Student: Which surface of the target does this binder cover? The target is a DUF6894 domain-containing protein from Methylobacterium, and the binder is a nanobody. Here are the two chains, with residues numbered sequentially along each.
Target sequence: MLRYFFDVHDSGPQFDDTGTELAGPDEAYAKAKSLLPDIASELIPTGGDQRMFMVLVRDENGHAVYSATLAFAGQRLQR
Starting nanobody, our first parent sequence: DVQLVESGGGLVQAGGSLRVSCAASGRTLRKGYMGWFRQAPGKEREFVAAIKWSDGSTYYADSVKGRFTISRDSAKNTVYLQMNSLKPEDTAVYYCAAGFGVDESSTGSGYVWLYWGQGTQVTVSS

A model of the two together, with the target as the first chain:
């Protein structure tokens, strides 16, 4: 098992100081891809029309090994 | 954004009970977790308990199993920590946290804790 850290950026960085033990990097990438939409689905409805969410995966040595970003942009269309 | 406000801390005699509460502003993290951590002076913050919002599944640190119960009230967007059989070693600032599971555990690892409250002091006198 290897330890990976999942930092989340919404309006600023939220560093993961605990980490998660996973079998390897492919599992870490999959967890990041699953985590990002869950975060976005909970927070977009409570915020403004412009939101950006990023998950940055760091390994045990502190090296960034994966990043995923999801951007939301809504626009009111009036006439 | 989610804001967390703890309440219910105080002074209690050893062997006594206390319930702390954490209210979440706005929406709860319906796909996520709420949890309690504590930090005693000069010590690192330690995991106490977590609850999955959607189904109520609970996780407890070994040091509190059988004495503490985490619960939630979905209608009030609130989690509770019922602390029974309190010991002086339970004295700490108790922090509420909200986040998401990655690979959930009883050690407090396997989560990403995104939002934290300011903490509420619990003091257990001998």
């Amino acid at each position: 098992m290897l330890r990976y850290f999942f930092d989340v950026h919404d309006s600023g960085p939220q560093f993961d100081d605990t980490g998660t033990e996973l079998a390897g990097p492919d599992e870490a990438y999959a967890k990041a891809k699953s985590l990002l939409p869950d975060i976005a689905s909970e927070l977009i409805p409570t915020g403004g029309d412009q939101r950006m969410f990023m998950v940055l995966v760091r390994d045990e040595n502190g090296h960034a090994v994966y990043s995923a970003t999801l951007a939301f942009a809504g626009q009111r269309l009036q006439r | 954004d989610v804001q967390l406000v703890e309440s219910g801390g105080g002074l209690v005699q050893a062997g006594g009970s206390l319930r702390v509460s954490c209210a979440a502003s706005g929406r709860t993290l319906r796909k996520g977790y709420m949890g309690w951590f504590r930090q005693a002076p000069g010590k690192e913050r330690e995991f106490v308990a977590a609850i999955k919002w959607s189904d109520g599944s609970t996780y407890y640190a070994d040091s509190v199993k059988g004495r503490f119960t985490i619960s939630r009230d979905s209608a009030k967007n609130t989690v509770y920590l019922q602390m029974n059989s309190l010991k002086p070693e339970d004295t700490a600032v108790y922090y509420c946290a909200a986040g998401f599971g990655v690979d959930e555990s009883s050690t407090g690892s396997g989560y990403v804790w995104l939002y934290w409250g300011q903490g509420t002091q619990v003091t257990v006198s001998s």

Tutor: It covers a mixed surface. Helical residues supply a greasy strip, Leu35, Ile39 and Leu43, edged by charged Lys31, Asp38 and Glu42, with Pro45 and Thr46 at one end. Beside it, strands offer Phe6, Val8, Thr20, Leu22 and Arg51, and loops add Asp10, Gln14, Asp16 and Gly19. The nanobody's first loop sits over the Glu42 end. Its long third loop covers the rest: Phe100 lies against the helical strip, Val102 reaches Phe6, Thr20 and Lys31, and Leu114 meets Val8, Gln14 and Ile39. From the framework, Asp1 forms a salt bridge with the target's Arg51. Every structure and every verdict on binding here is computed; none is a laboratory measurement.

Student: I need a binder at least as good as the parent sequence. Does the mutant with glycine 32 to isoleucine, in the first loop, clear that bar?

Tutor: Yes, it is predicted to surpass it, so this replacement is carried forward. Gly32 has no steady contact with the target. Ile32 rests against the target's Glu42, and its backbone hydrogen-bonds there too. Some contacts disappear, including Leu29 with Glu42 and Leu114 with Ile39. A likely reason for the gain is size: isoleucine brings a side chain where glycine has none.

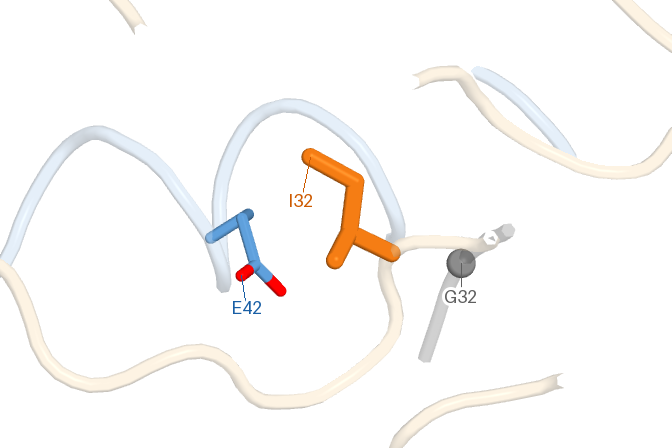
Glycine 32 to isoleucine, with the old residue in gray, the new one in orange and the target's Glu42 in blue. Dashes in these pictures mark polar contacts in a single prediction; the text follows the consensus of the predictions, so the two can differ.

Student: Next come two third-loop replacements together, glycine 101 to alanine and tyrosine 115 to phenylalanine. How would they change the interaction with the target?

Tutor: They are predicted to strengthen it, and both join the parent sequence. Residue 101 only grazes the target's Leu35, before and after. Tyr115 has slight contact with Gln14 and Leu43, while Phe115 settles firmly against Leu43. Nearby, Val112 gains Val8, but Phe100 loses Leu35 and Asp103 loses Leu22. Phenylalanine's lack of a hydroxyl plausibly suits greasy Leu43, though the pair is tested only together, so neither earns the credit alone.

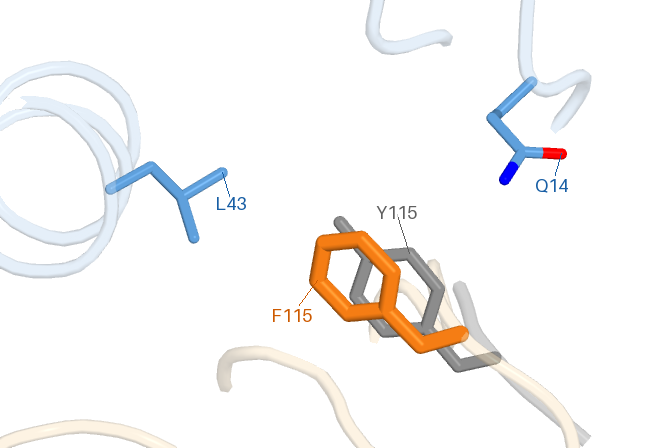
Tyrosine 115 to phenylalanine, near the target's Gln14 and Leu43.

Student: Could you tell me whether threonine 28 to isoleucine, together with valine 102 to isoleucine, improves the binder's affinity for the target?

Tutor: No, predicted affinity drops, and the parent sequence stays as it is. Thr28 has only a faint touch on Glu42, and Ile28 loses even that. Ile102 keeps Val102's contacts with Phe6, Thr20 and Lys31, and adds a backbone hydrogen bond to Lys31. Elsewhere Leu29 regains Glu42, while Arg27 lets go of Thr46. These contacts don't clearly explain the drop, and the pair can't be separated.

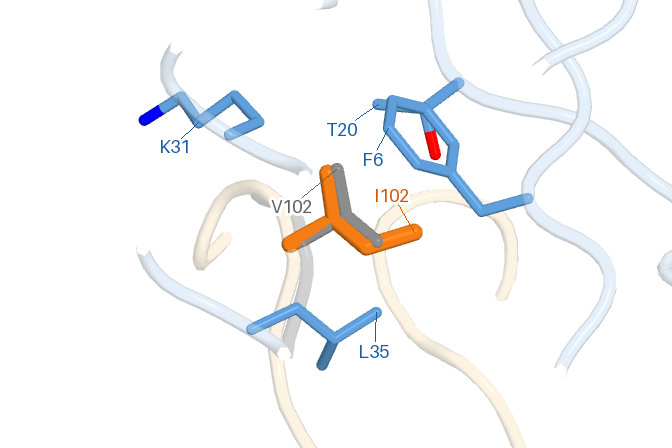
Valine 102 to isoleucine, near the target's Phe6, Thr20, Lys31 and Leu35.

Student: How would arginine 27 to serine, leucine 29 to phenylalanine and tyrosine 111 to phenylalanine, made together, change the binder's engagement with the target?

Tutor: They are predicted to strengthen it, and all three are carried forward. Arg27 leans on the target's Thr46; Ser27 instead touches Glu42 and hydrogen-bonds to it. Leu29 barely meets Glu42, whereas Phe29 makes a backbone hydrogen bond there. Tyr111 loses a faint touch on Asp16 on becoming phenylalanine. Around them, Gly26 gains a backbone hydrogen bond to Thr46, and Thr28 gains hydrogen bonds to Glu42. A small polar serine plausibly suits an acidic partner, but the three replacements share the credit.

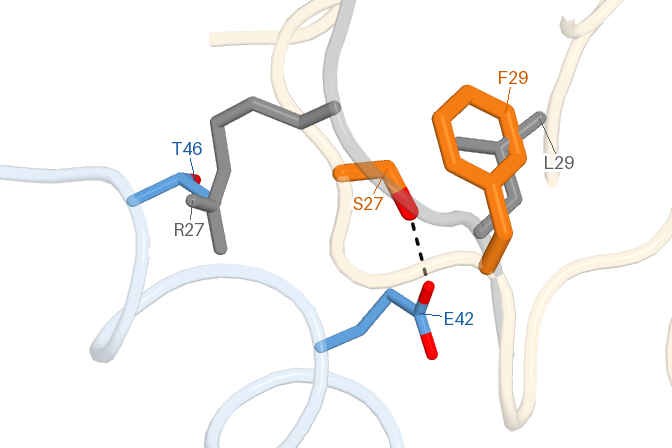
Arginine 27 to serine and leucine 29 to phenylalanine, near the target's Glu42 and Thr46, with the old binder laid onto the new pose.

Student: Would the mutant with valine 102 to glutamine bind the target less well than this new parent sequence?

Tutor: Yes, far less well, by prediction. Val102 sits against Phe6, Thr20 and Lys31. Gln102 keeps the last two, with a backbone hydrogen bond to Lys31, but loses Phe6. Leu114 also lets go of Gln14, and Phe115 of Leu43. This is a single replacement, so the loss belongs to it; a polar side chain is probably a poor partner for aromatic Phe6.

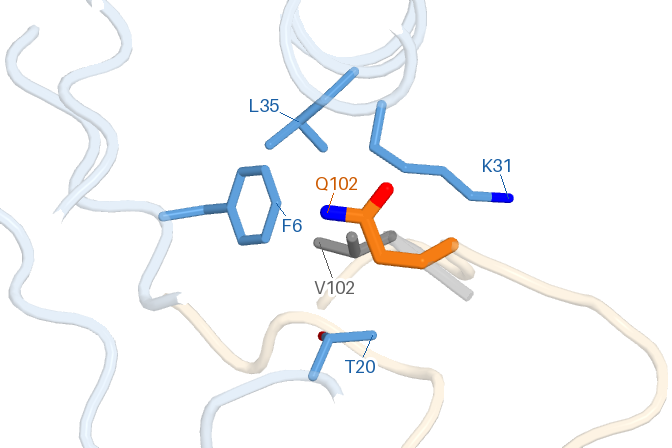
Valine 102 to glutamine, near the target's Phe6, Thr20, Lys31 and Leu35.

Student: The parent sequence still has Val102, then. Does valine 102 to glutamate give a binder at least as good?

Tutor: No, it is predicted to fall far short. Glu102 gives up Phe6, Thr20 and Lys31, touches Ser34 instead, and lies near Asp38, which carries the same negative charge. The damage spreads: Asp1 loses its salt bridge with Arg51, and Phe115 loses Leu43. Putting a charge where a greasy side chain sat, and close to a like charge, is the likely problem.

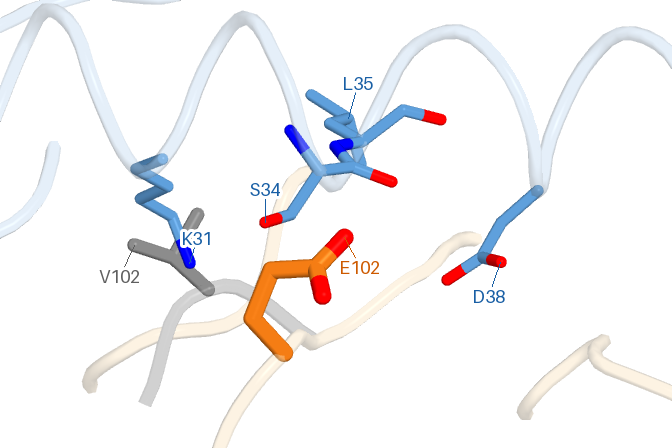
Valine 102 to glutamate, near the target's Lys31, Ser34, Leu35 and Asp38, with the old binder laid onto the new pose.

Student: Threonine is close to valine in size. How would valine 102 to threonine change the interaction with the target?

Tutor: It is predicted to weaken it greatly. Thr102 keeps Phe6 and Thr20, and even adds a hydrogen bond to Thr20 and a backbone one to Lys31. It loses its side-chain packing against Lys31, and Leu114 loses its backbone hydrogen bond to Gln14. So new hydrogen bonds don't rescue the mutant. With size nearly unchanged, the added polarity is the likelier cause.

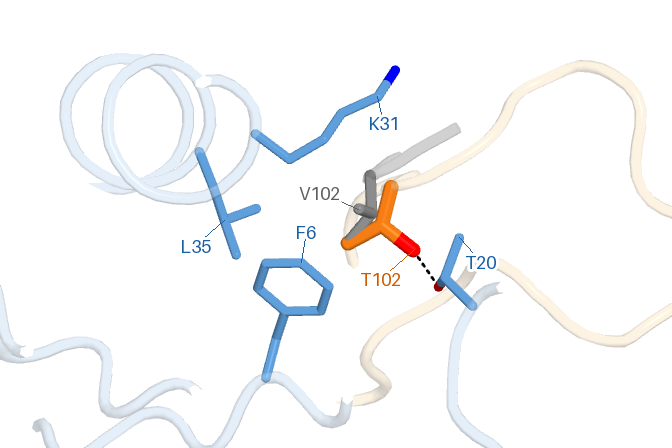
Valine 102 to threonine, near the target's Phe6, Thr20, Lys31 and Leu35.

Student: Does the binder's affinity improve with phenylalanine 100 to tyrosine and leucine 114 to isoleucine together?

Tutor: No, predicted affinity drops sharply. Phe100 spans Leu35, Asp38, Ile39 and Glu42; Tyr100 keeps only Ile39 and Glu42. Ile114 still covers Val8, Gln14 and Ile39, but the backbone hydrogen bond to Gln14 is gone. Ile32 also loses its packing against Glu42. The added hydroxyl may sit badly beside the greasy strip, yet the pair can't be split.

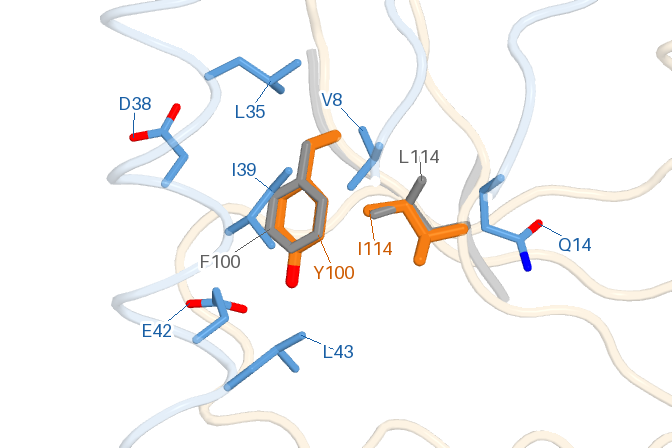
Phenylalanine 100 to tyrosine and leucine 114 to isoleucine, near the target's Val8, Gln14, Leu35, Asp38, Ile39, Glu42 and Leu43.

Student: How would serine 27 to threonine, phenylalanine 100 to glutamine and serine 109 to asparagine together change the binder's engagement with the target?

Tutor: They are predicted to weaken it. Thr27 keeps the hydrogen bond to Glu42 but loses the packing there. Gln100 holds Leu35, Asp38 and Ile39 while giving up Glu42. Ser109's backbone hydrogen bond to Thr20 vanishes, leaving Asn109 with passing touches on Arg3, Thr18 and Gly19. Swapping an aromatic ring for a polar chain at 100 is a plausible cost, but the blame can't be divided.

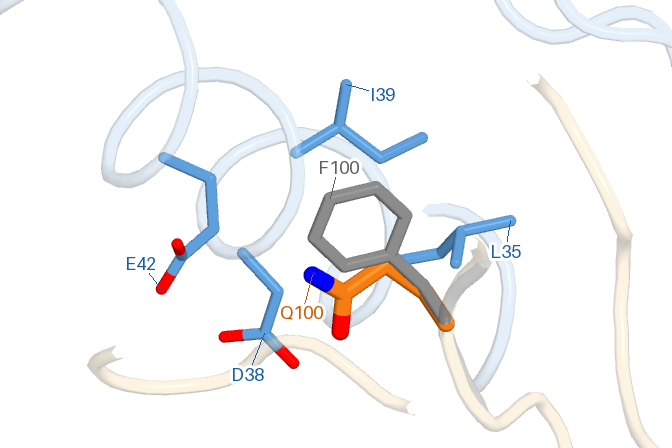
Phenylalanine 100 to glutamine, near the target's Leu35, Asp38, Ile39 and Glu42.

Student: Would a mutant with isoleucine 32 to valine and glycine 110 to phenylalanine bind the target less well than the parent sequence?

Tutor: Yes, far less well, by prediction. Val32 stays against Glu42 but loses the backbone hydrogen bond. Gly110 only skims Gly19 and Thr20, whereas Phe110 presses on Thr20. Meanwhile, Val112 loses both Phe6 and Leu35, and Leu114 loses its backbone hydrogen bond to Gln14. The bulk added at 110 may disturb its neighbors, though the replacement at 32 could contribute.

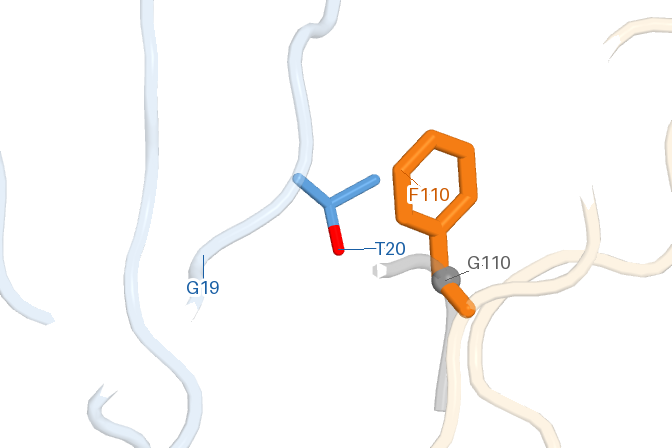
Glycine 110 to phenylalanine, near the target's Gly19 and Thr20.

Student: Back to the first loop. Do serine 27 to asparagine and isoleucine 32 to histidine give a mutant that at least equals the parent sequence?

Tutor: No, the prediction puts it far short. Asn27 abandons Glu42 for Thr46, and His32 has no steady contact, so both of Ile32's links to Glu42 are gone. Thr28 also loses hydrogen bonds to Glu42 and its contact with Pro45. The loop's hold on Glu42 loosens broadly, which fits the result without showing which replacement matters more.

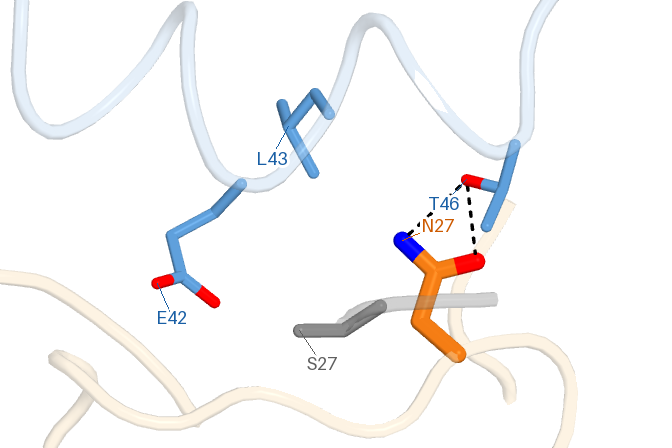
Serine 27 to asparagine, near the target's Glu42, Leu43 and Thr46.

Student: How would threonine 28 to glutamate, glycine 110 to leucine and phenylalanine 115 to arginine together change the interaction?

Tutor: They are predicted to weaken it greatly. Thr28 holds Glu42 through several hydrogen bonds and touches Pro45; Glu28 merely brushes Glu42. Leu110 gains Thr20. Arg115 trades Leu43 for a salt bridge with Asp10, but also nears the target's Arg51, another positive charge. Gly26, Ser27 and Phe29 all lose their hydrogen bonds. Like charges at 28 and Glu42 probably repel, though three replacements share the result.

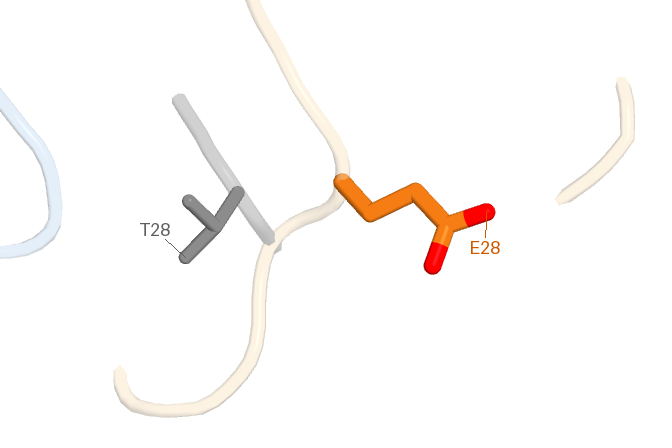
Threonine 28 to glutamate, with the old binder laid onto the new pose and no target residue close enough to be drawn.

Student: What about going back to the starting residues at three places: serine 27 to arginine, phenylalanine 29 to leucine and isoleucine 32 to glycine? Does affinity improve?

Tutor: No, predicted affinity drops. Arg27 returns to Thr46, Leu29 has only light contact with Glu42 and Leu43, and Gly32 reaches nothing steadily. Thr28 and Gly26 lose hydrogen bonds as well. The binder's Lys31 gains contacts with Ser41 and Glu42, apparently without making up for this. The loss of Ile32's side chain fits the earlier gain at that position, but the other two may matter too.

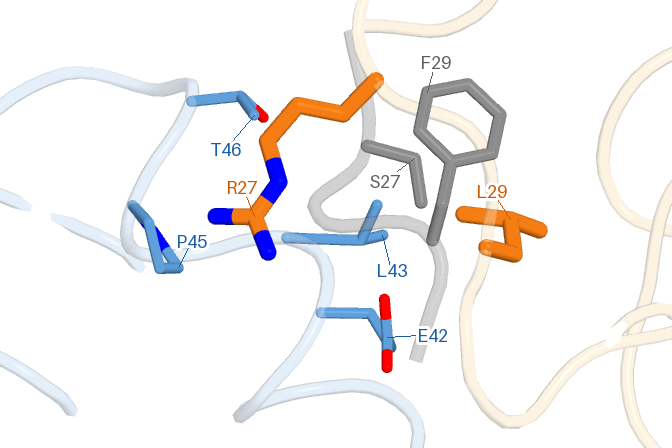
Serine 27 to arginine and phenylalanine 29 to leucine, near the target's Glu42, Leu43, Pro45 and Thr46.

Student: How would valine 112 to alanine, on its own, change the binder's engagement with the target?

Tutor: It is predicted to weaken it. Val112 touches Phe6 and Leu35; Ala112 keeps Leu35 only. Alanine's smaller side chain offers less greasy surface, which probably accounts for the loss.

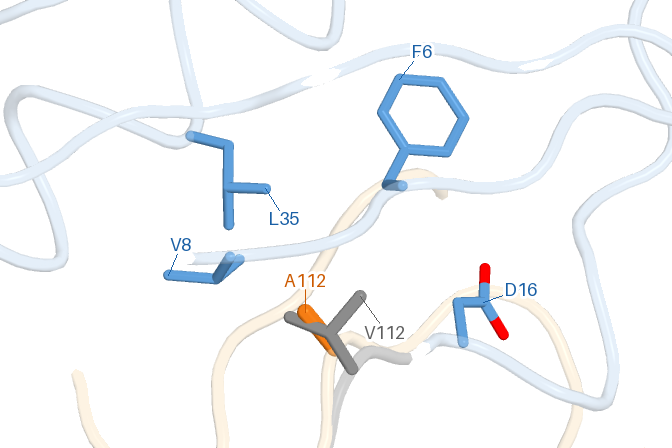
Valine 112 to alanine, near the target's Phe6, Val8, Asp16 and Leu35.

Student: Would the mutant with phenylalanine 111 to isoleucine, leucine 114 to phenylalanine and phenylalanine 115 to tyrosine bind less well than the parent sequence?

Tutor: Yes, much less well, by prediction. Residue 111 has no steady contact either way. Phe114 keeps Val8, Gln14 and Ile39 but loses the backbone hydrogen bond to Gln14. Tyr115 keeps Leu43 and gains a hydrogen bond to Asp10. Farther off, Asp1 loses its salt bridge with Arg51, and Val112 loses Phe6. Those losses may contribute, but no single replacement can be blamed.

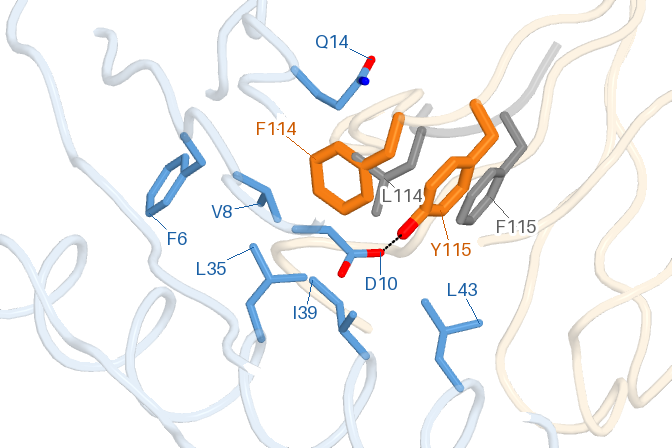
Leucine 114 to phenylalanine and phenylalanine 115 to tyrosine, near the target's Phe6, Val8, Asp10, Gln14, Leu35, Ile39 and Leu43.

Student: Does a mutant with phenylalanine 100 to tyrosine and phenylalanine 111 to lysine hold its own against the parent sequence?

Tutor: No, it is predicted to fall short. Tyr100 again keeps Ile39 and Glu42 while losing Leu35 and Asp38. Lys111 just grazes Asp16, so its opposite charge buys little. Ile32 loses its packing against Glu42, and Leu114 its backbone hydrogen bond. Tyrosine's extra polarity at 100 is again a plausible cost, but not an isolated one.

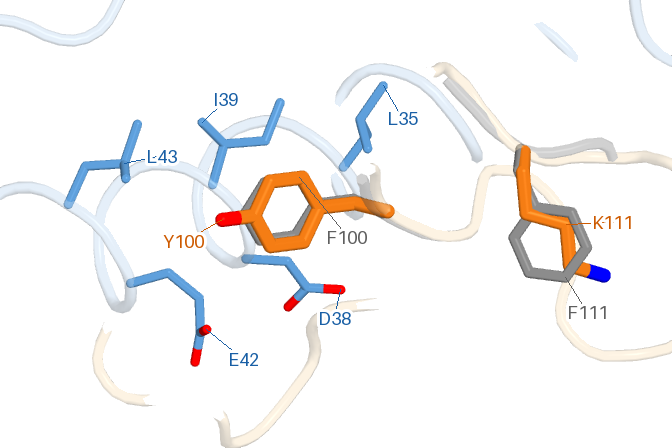
Phenylalanine 100 to tyrosine and phenylalanine 111 to lysine, near the target's Leu35, Asp38, Ile39, Glu42 and Leu43.

Student: And how would serine 109 to glycine, alone, change the interaction with the target?

Tutor: It likely wouldn't change it: the prediction is about level, and the parent sequence stays. Ser109's backbone hydrogen bond to Thr20 disappears, leaving light touches on Thr18 and Gly19, and Leu114's backbone hydrogen bond to Gln14 goes too. The contacts alone would suggest a loss, so they don't explain the near tie.

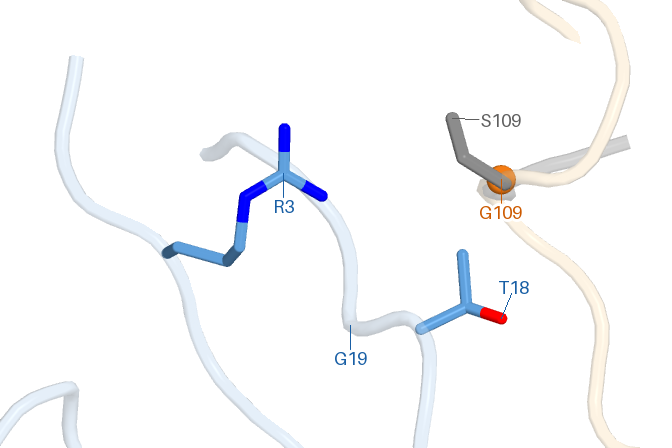
Serine 109 to glycine, near the target's Arg3, Thr18 and Gly19.

Student: Which design stands as the overall best, then?

Tutor: The parent sequence that has held since serine 27, phenylalanine 29 and phenylalanine 111 came in. It also carries isoleucine 32, alanine 101 and phenylalanine 115, and is predicted to bind far better than the starting nanobody.
Final nanobody: DVQLVESGGGLVQAGGSLRVSCAASGSTFRKIYMGWFRQAPGKEREFVAAIKWSDGSTYYADSVKGRFTISRDSAKNTVYLQMNSLKPEDTAVYYCAAGFAVDESSTGSGFVWLFWGQGTQVTVSS

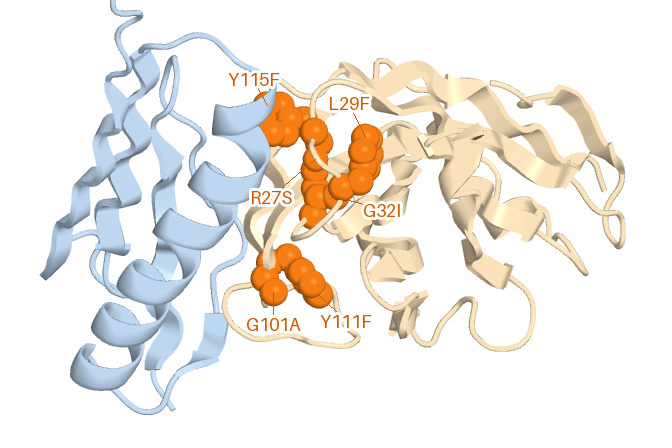
The whole final complex, with the target in pale blue, the binder in pale orange and the side chains that differ from the start as orange spheres.

Student: So what does this target want from a binder?

Tutor: The predictions favor a greasy third loop and a first loop that holds Glu42. The clearest position is 102, which wants valine: glutamine, glutamate and threonine each cost a lot alone, and isoleucine fares worse in a pair. At 112, valine is favored over smaller alanine. Phenylalanine at 100, leucine at 114 and phenylalanine at 115 look best against the greasy strip and its surroundings, though their alternatives are tested only in combinations.

In the first loop, isoleucine 32 is well supported, since it helps alone. Serine 27, threonine 28 and phenylalanine 29 appear to work as a group around Glu42, with less certainty about each. Position 109 seems tolerant of glycine. What to avoid is polarity or charge at 102, and probably a negative charge at 28 facing Glu42. Bulk at 110 is also suspect, having appeared only in mutants that do much worse. Finally, a new hydrogen bond or salt bridge is no guarantee: several mutants gain one and are still predicted to bind less well.